The binder covers a surface made largely of beta strands, where aromatic side chains lie among charged and polar ones, together with neighbouring loops and a short helical stretch. This surface belongs to a sialoadhesin-like protein from the lungfish Protopterus annectens, and the sequence may represent just one domain.

Target sequence: MDFLKAVIVEYFLIQVLIQDSKTWEVDLPQKVIGIQDSCVVIPCTFNYPGVEKQSNDITIIWYKYNGNSQYTEIYHKKKNLNALADKYILVGDSRKKDCSLKITNLQKTDEGYYHLRVEIAQLDAFSFITQAAYVSVSGKNLSHSSFKQLS

Starting binder, a helical miniprotein of 64 residues: QPPLDFAERQLNEREREMLRRLRAQYGGKDSRDYRQYIDFLRQLRRDGQRLSRVEQAFLQDSRQ

Co-folded model of the target and the binder:
């Protein structure tokens, strides 16, 4: 009895140790609504599996789905994407696990699915393609009518 | 180039668990989500992006 209890306890302790409480996770809305010619922020936080590291070299990358199984890299923390650099701004601090993305000068063509990819230097990477945020772009008239009652 | 089996052999226990979870989540190769995920990884590879070891092993599954 005591030997069997010790084996069961050790088995459960081993299972708890290999059940890393940290895994690849993202928390972002399924949908955000932006207004044409304005800005929107996709609020975003993430988590990654812990391997004890002295360096926190985290690279945030954002992709937009363009149909036909094609994705555009619209933001990359370590690349100069030229004209896109003023369009897509990472407003979060990746050291605080904040991946929030600002999209400026919204147009109807900005509507669609956006997903996060995170790379941890020389350790691992993950793409949150099934947890994308849909950015909906509404015309300017909606924002005008929505605020009239507060005068 | 090493075969894709080689990539799976190099995985540690956590990476193998992550791969098992991906396979369970996307086990139906006919699902739209599976096809989107694989197509995205193929695009990253064509664009010269380095895939993670788990991603490489999962992409190997798609070629069978």
């Amino acid at each position: 009895m005591d030997f069997l209890k010790a084996v069961i306890v050790e088995y459960f302790l081993i299972q708890v140790l290999i059940q890393d409480s940290k895994t690849w996770e993202v928390d972002l809305p399924q949908k955000v609504i932006g207004i044409q010619d304005s800005c929107v922020v996709i609020p975003c936080t993430f988590n990654y599996p812990g391997v004890e590291k002295q360096s926190n070299d985290i690279t945030i990358i954002w992709y937009k789905y363009n149909g036909n199984s094609q994705y555009t890299e619209i933001y990359h923390k370590k690349k100069n994407l030229n004209a896109l650099a003023d369009k897509y701004i990472l407003v979060g601090d990746s050291r605080k696990k904040d991946c929030s993305l600002k999209i400026t000068n919204l147009q109807k063509t900005d509507e669609g699915y956006y997903h996060l990819r995170v790379e941890i230097a020389q350790l691992d990477a993950f793409s949150f393609i099934t947890q994308a945020a849909y950015v909906s772009v509404s015309g300017k008239n909606l924002s005008h009518s929505s605020f009239k009652q507060l005068s | 180039q090493p075969p894709l089996d080689f990539a799976e052999r190099q995985l540690n226990e956590r990476e193998r668990e992550m791969l098992r979870r991906l396979r369970a989540q996307y086990g139906g190769k006919d699902s739209r989500d599976y096809r989107q995920y694989i197509d995205f990884l193929r695009q990253l590879r064509r664009d010269g992006q380095r895939l993670s070891r788990v991603e490489q092993a999962f992409l190997q599954d798609s070629r069978q």

All structures and outcomes here come from computation, and none has been measured in an experiment. Each candidate is compared with the reference, the best design up to that point. Replacements always refer to the binder.

## Positions 49, 52 and 55

What does Q49Y/S52M/E55D do to the starting design? In a binder loop, Q49 grazes the target's K79 and E119, and S52 rests against its D124 and A125. E55, in helix 4, forms a salt bridge with target R117.

The candidate ranks far lower and has no reliably predicted placement. The shorter aspartate may fail to reach R117, or the bulkier loop may not fit, but these possibilities cannot be separated. The starting design remains the reference.

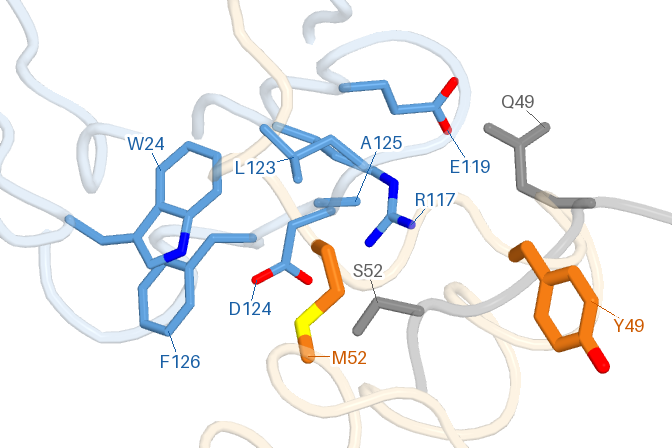
Q49Y and S52M laid onto the earlier pose near target R117, E119, D124 and A125, with old side chains gray, new ones orange and target residues blue. Dashes in these pictures mark polar contacts in a single prediction; the text counts only contacts that most of the models share.

## Positions 17 and 52

How does E17R/S52G fare? E17, in helix 2, has no steady target contact, while S52 lies against the target's D124 and A125.

Computed binding goes up, and both replacements are kept. R17 hydrogen-bonds to the backbone of target D20, and G52 only brushes R117, D124 and A125. Binder R14 also gains contacts with target D20 and K22, although D33 and Q43 lose some packing. Arginine plausibly suits the acidic D20 region, and glycine may relax the loop, but neither is tested alone.

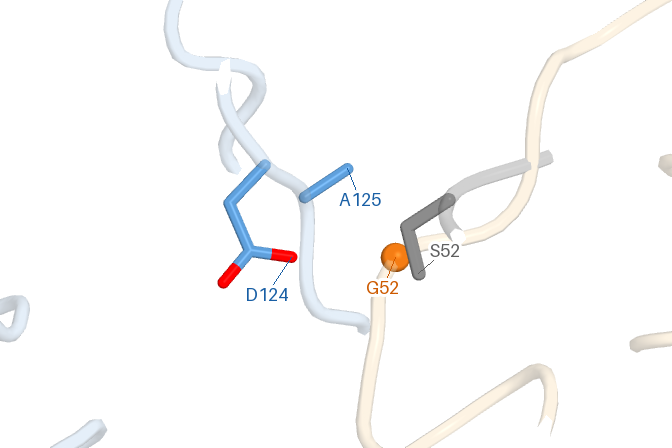
S52G beside target D124 and A125.

## Positions 36, 40 and 44

What about Q36M/F40M/L44Q, all in helix 3? Q36 skims the target. F40 nestles among target Y63, Y71, H115, S127 and I129, and L44 leans on Y63 and R117.

This candidate scores far below the reference, with no dependable pose, and is dropped. Losing an aromatic ring and making its neighbour polar probably weakens a hydrophobic patch, though no single replacement can be blamed.

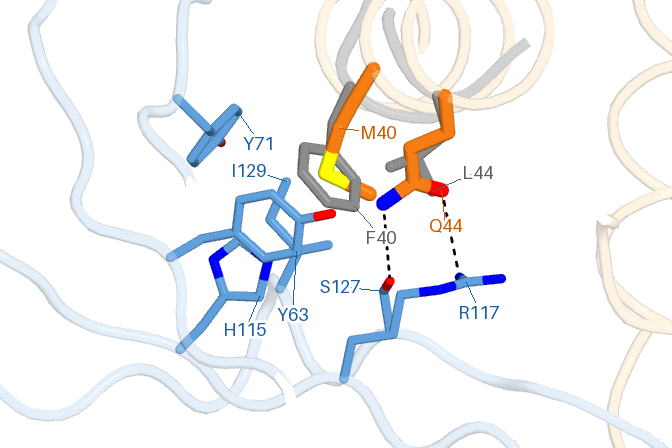
F40M and L44Q among target Y63, Y71, H115, R117, S127 and I129.

## Positions 39 and 55

Where does D39N/E55K land? D39, in helix 3, hydrogen-bonds to target S69. In this reference, E55 pairs with target R117, lies against F126 and hydrogen-bonds to both the side chain and backbone of S127.

It ranks far lower, and the prediction cannot settle on a complex. Asparagine can still form hydrogen bonds, so suspicion falls on the charge reversal, but this pair alone cannot establish that.

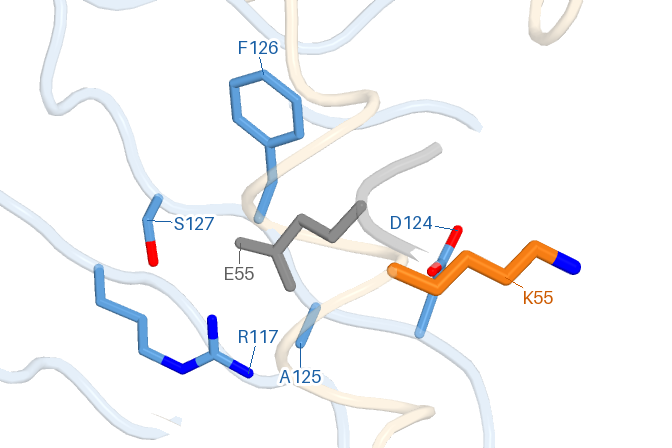
E55K laid onto the earlier pose near target R117, F126 and S127.

## Position 55

What happens with E55K by itself, leaving D39 in place? The glutamate being replaced is the same partner of target R117, F126 and S127.

Computed binding goes down sharply, again without a trustworthy pose, so the reference stands. E55K is sufficient to cause the loss. Lysine would presumably face R117 with a like charge, and it cannot accept the hydrogen bonds that a carboxylate can. The effect of D39N remains unknown.

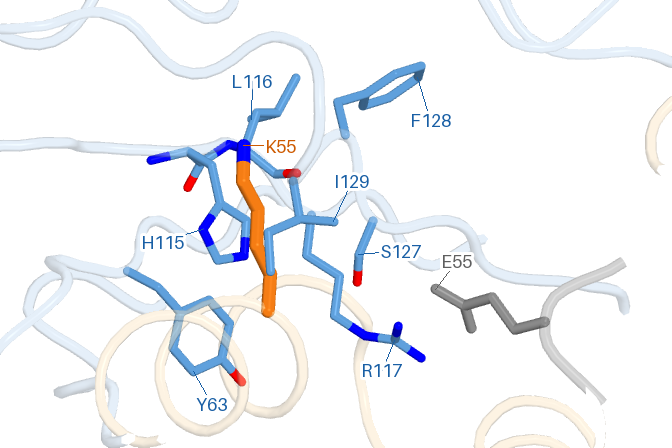
E55K laid onto the earlier pose near target Y63, H115, R117 and S127.

## Position 33

And D33K, a charge reversal in helix 3? D33 has no steady contact with the target in the reference.

The candidate ranks higher and becomes the reference. K33 has no steady partner either, and binder R14 loses its packing against target K22 and T23. The contacts do not explain the gain.

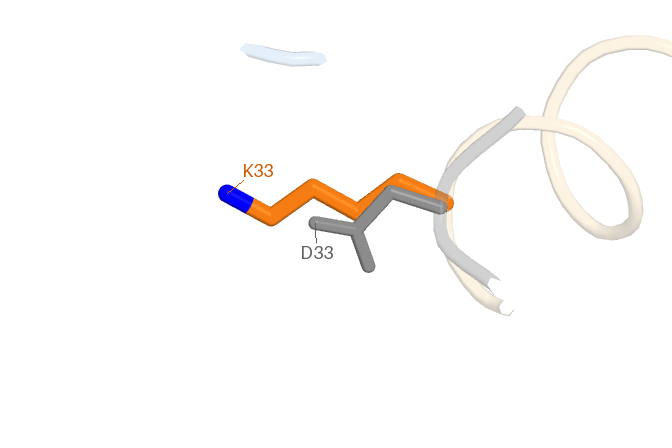
D33K, with no target residue close enough to be drawn.

## Positions 18, 37 and 62

What follows from M18T/Y37M/S62A? M18, in helix 2, rests on target F126, and Y37, in helix 3, on target I129. S62, near the binder's end, has no regular partner.

The result scores above the reference, and all three carry forward. M37 reaches both F126 and I129, T18 lightly touches T23 and W24, and A62 stays out of contact. Binder R21 gains a hydrogen bond to target T23. Flexible methionine may fit this hydrophobic spot well, but the gain belongs to the group.

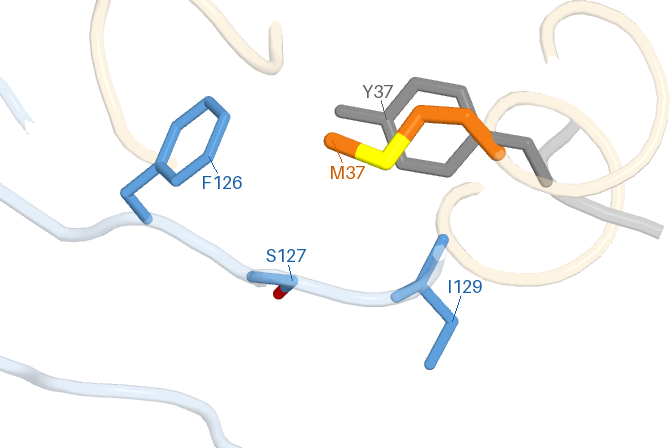
Y37M beside target F126, S127 and I129.

## Positions 22, 36 and 55

How does L22P/Q36V/E55K compare? L22, in helix 2, sits against target F126, Q36 grazes Y71, I129 and T130, and E55 engages R117, F126 and S127.

It ranks far lower, yields no credible placement and is discarded. E55K did as much alone, so little can be learned about the other two, although proline generally disrupts a helix.

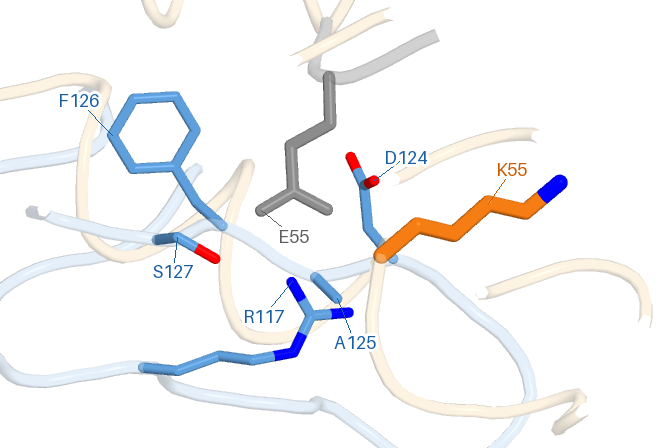
E55K laid onto the earlier pose beside target R117, D124, F126 and S127.

## Positions 21, 26 and 54

What is the effect of R21Q/Y26T/V54A? In helix 2, R21 hydrogen-bonds to target T23 and the backbone of W24, while Y26 lies against T130 and hydrogen-bonds to it. V54, in helix 4, brushes target F126.

Computed binding goes up, making this the new reference. Q21 keeps the backbone bond and settles against W24 and F126, and binder T18 gains a hydrogen bond to W24. T26 now only skims T130, and A54 skims D124. A closer fit around the target's aromatic rings may outweigh the lost bonds, though the individual contributions are unresolved.

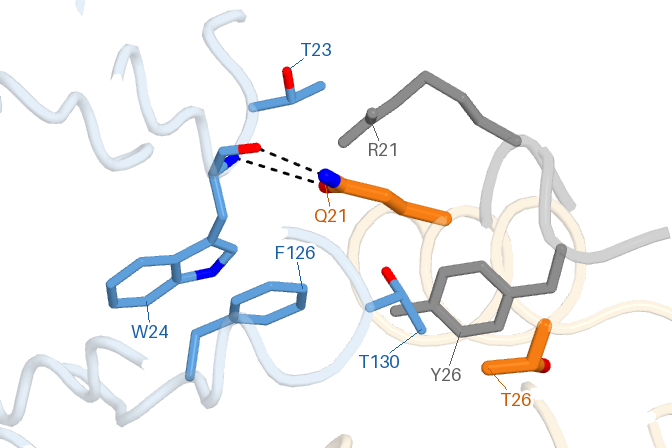
R21Q and Y26T near target T23, W24, F126 and T130.

## Positions 40 and 55

What comes of F40N/E55R? F40 is surrounded by target Y63, Y71, S127 and I129, and E55 still pairs with R117.

The candidate falls far below the reference, with its position on the target uncertain, and is not kept. Either replacement could be responsible: asparagine is small and polar for an aromatic patch, and arginine, like lysine, brings positive charge toward R117.

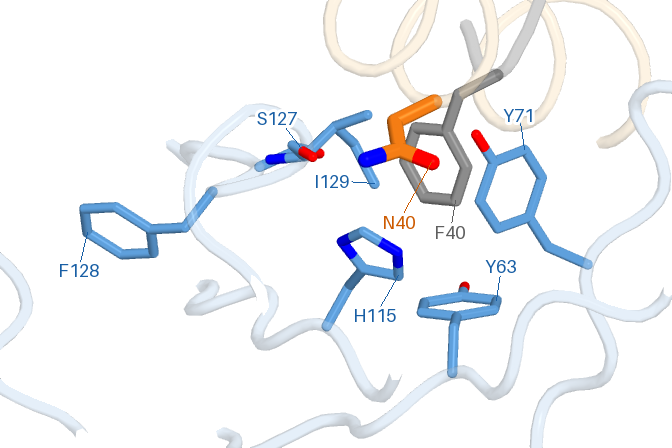
F40N laid onto the earlier pose among target Y63, Y71, S127 and I129.

## Positions 33, 37 and 49

What does K33L/M37Y/Q49T change? K33 by now rests against target T130, and M37 against I129. Q49 lightly touches target E73, K79 and E119.

The ranking is about the same, so the reference stays. L33 keeps the T130 contact, Y37 meets S127 and I129 with a hydrogen bond to the S127 backbone, and T49 grazes R117 and E119. Binder E55 loses its bond to the S127 side chain, and E15 is no longer close to the like-charged target D124. These shifts may offset one another, and methionine does not appear essential at 37.

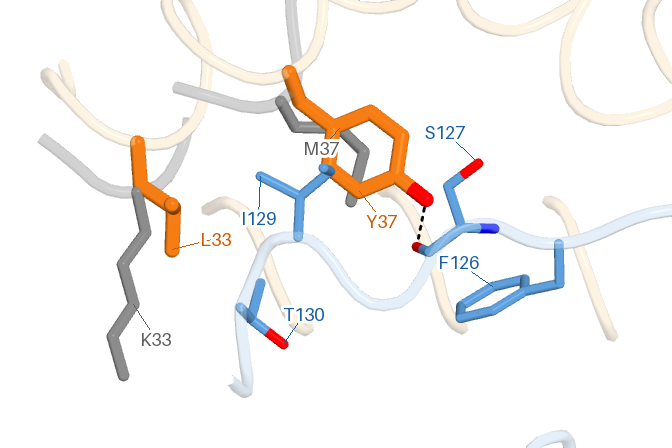
M37Y and K33L near target F126, S127, I129 and T130.

## Positions 15, 18 and 36

And E15D/T18I/Q36Y? E15, in helix 2, lies near acidic target D124. T18 contacts W24 and F126, hydrogen-bonding to W24, and Q36 now hydrogen-bonds to target Y71 and the backbone of I129.

This candidate scores level with the reference and is set aside. D15 retains the like-charge pairing, I18 keeps the packing without the hydrogen bond, and Y36 makes only glancing contacts. Elsewhere, binder Q21 bonds to target T23 but leaves F126, and binder R53 gains contacts with L123 and D124, perhaps making up for the lost bonds.

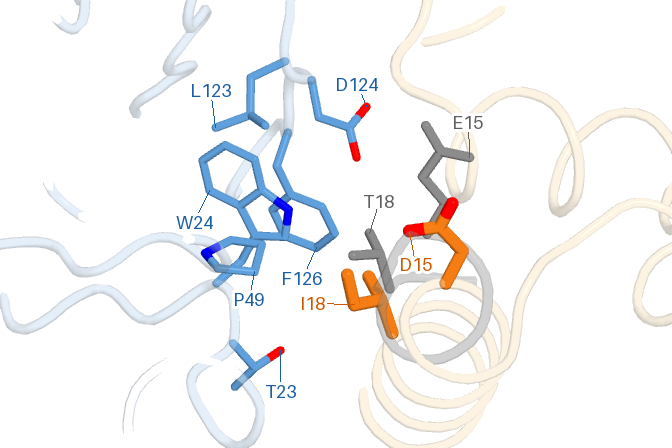
T18I and E15D near target W24, D124 and F126.

## Positions 13 and 50

How does the design respond to E13P/R50K? E13, early in helix 2, has no steady partner. R50, in the loop, hydrogen-bonds to target R117 through its own backbone.

Computed binding is essentially unchanged, and neither is adopted. P13 makes no steady contact, and K50 keeps the bond, as expected when the main chain supplies it. Proline is probably tolerated because it sits so near the start of the helix.

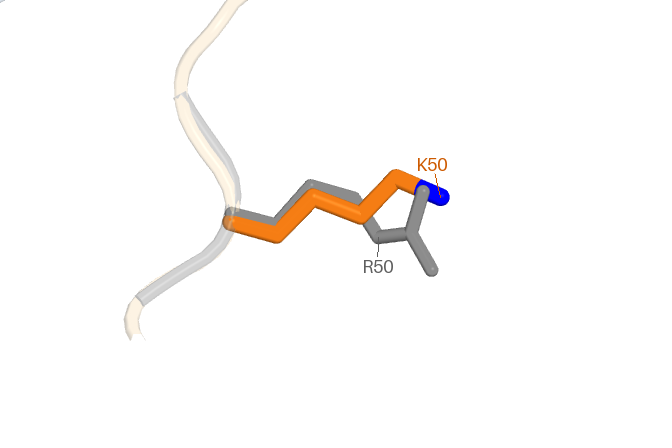
R50K, with no target residue near enough to be drawn.

## Position 60

What about adding a negative charge with Q60D? Q60, in helix 4, has no lasting contact with the target.

The two designs rank about equally, and the reference is retained. D60 finds no partner either, which probably explains why its charge matters so little.

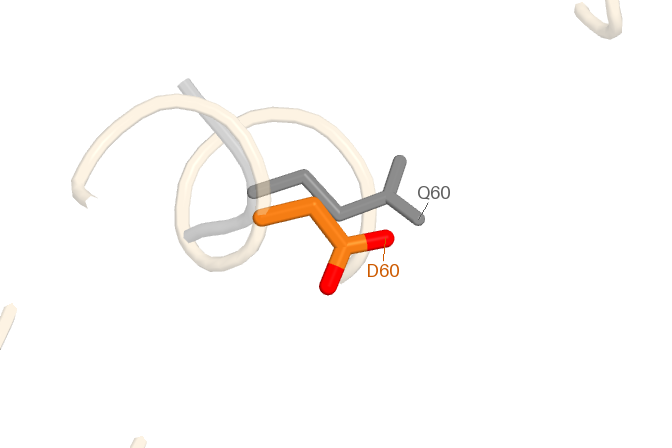
Q60D, with no target residue within drawing range.

## Position 25

What does Q25E do? Q25, in helix 2, brushes the target's F126, T130 and Q131.

It scores much like the reference and is not carried forward. E25 still grazes F126 and T130, suggesting that this edge position accepts either an amide or an acid.

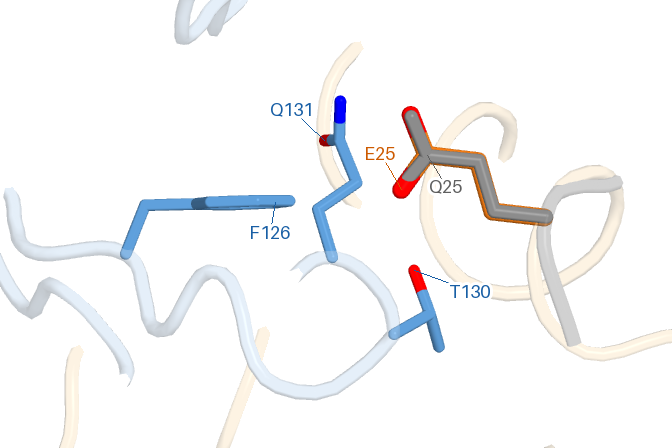
Q25E near target F126, T130 and Q131.

## Positions 40, 43 and 52

Where does F40L/Q43T/G52Y rank? F40 fills the patch formed by target Y63, Y71, S127 and I129. Q43 lies along Y71 and hydrogen-bonds to its backbone, while G52 skims R117, D124 and A125.

Far lower, with no convincing pose, so the reference holds. Leucine may fill the patch poorly, threonine may be too short to reach the backbone, and tyrosine may crowd the loop. Any of them could account for the drop.

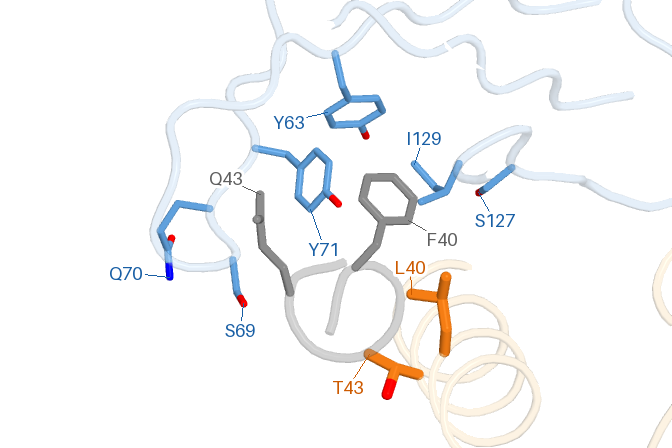
F40L and Q43T laid onto the earlier pose near target Y63, Y71, S127 and I129.

## Position 32

What happens with R32P? R32, in helix 3, makes no steady target contact.

Computed binding hardly moves, and the reference stays. P32 also lacks a partner, and its place near the start of the helix probably makes proline acceptable.

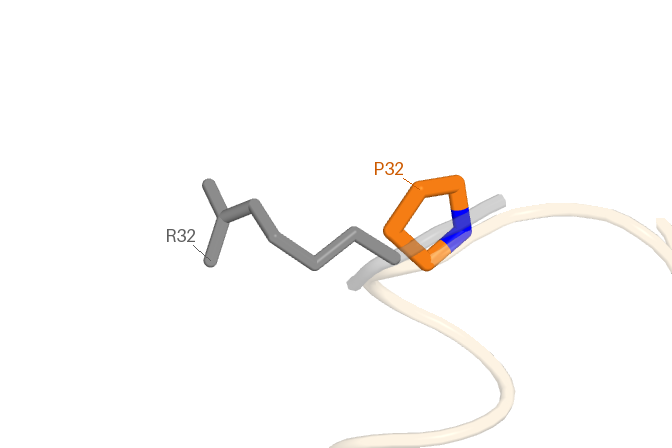
R32P, with no target residue close enough to show.

## What the target wants

The best design is the reference reached with R21Q/Y26T/V54A, which also carries E17R/S52G, D33K and M18T/Y37M/S62A. It ranks far higher than the start, and its interface is predicted with confidence.

Final binder: QPPLDFAERQLNERERRTLRQLRAQTGGKDSRKYRQMIDFLRQLRRDGQRLGRAEQAFLQDARQ

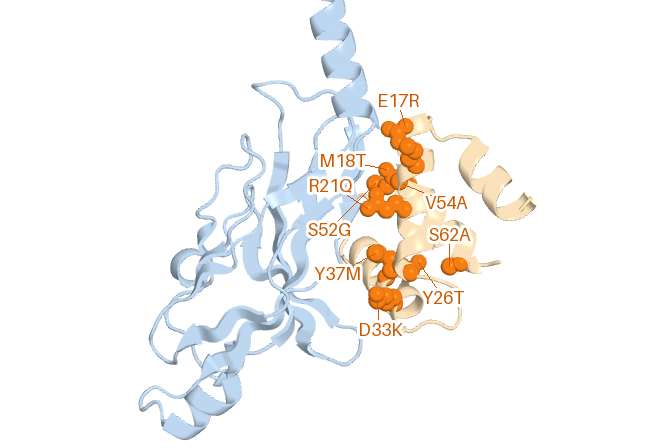
The whole final complex, with the target pale blue, the binder pale orange and side chains that differ from the start as orange spheres.

The predictions most clearly favor glutamate at binder position 55, facing target R117 and S127. Lysine there is enough to lose the modelled pose, and candidates with arginine or aspartate lose it too, alongside other replacements. They also favor keeping F40 among the target's Y63, Y71 and I129, though it is never replaced alone. Around it, the final model uses hydrophobic side chains at 37 and 44, and hydrogen-bonding D39 and Q43 toward target S69 and Y71.

Along helix 2, the favored arrangement places arginines at 14 and 17 near target D20, T18 and Q21 against W24 and F126, and L22 against F126. Lysine is preferred to aspartate at 33, for unclear reasons, while positions 25, 32 and 60 tolerate the replacements tried. Above all, the predictions favor avoiding positive charge at 55 and, more tentatively, avoiding bulk at 52 or the loss of the aromatic ring at 40.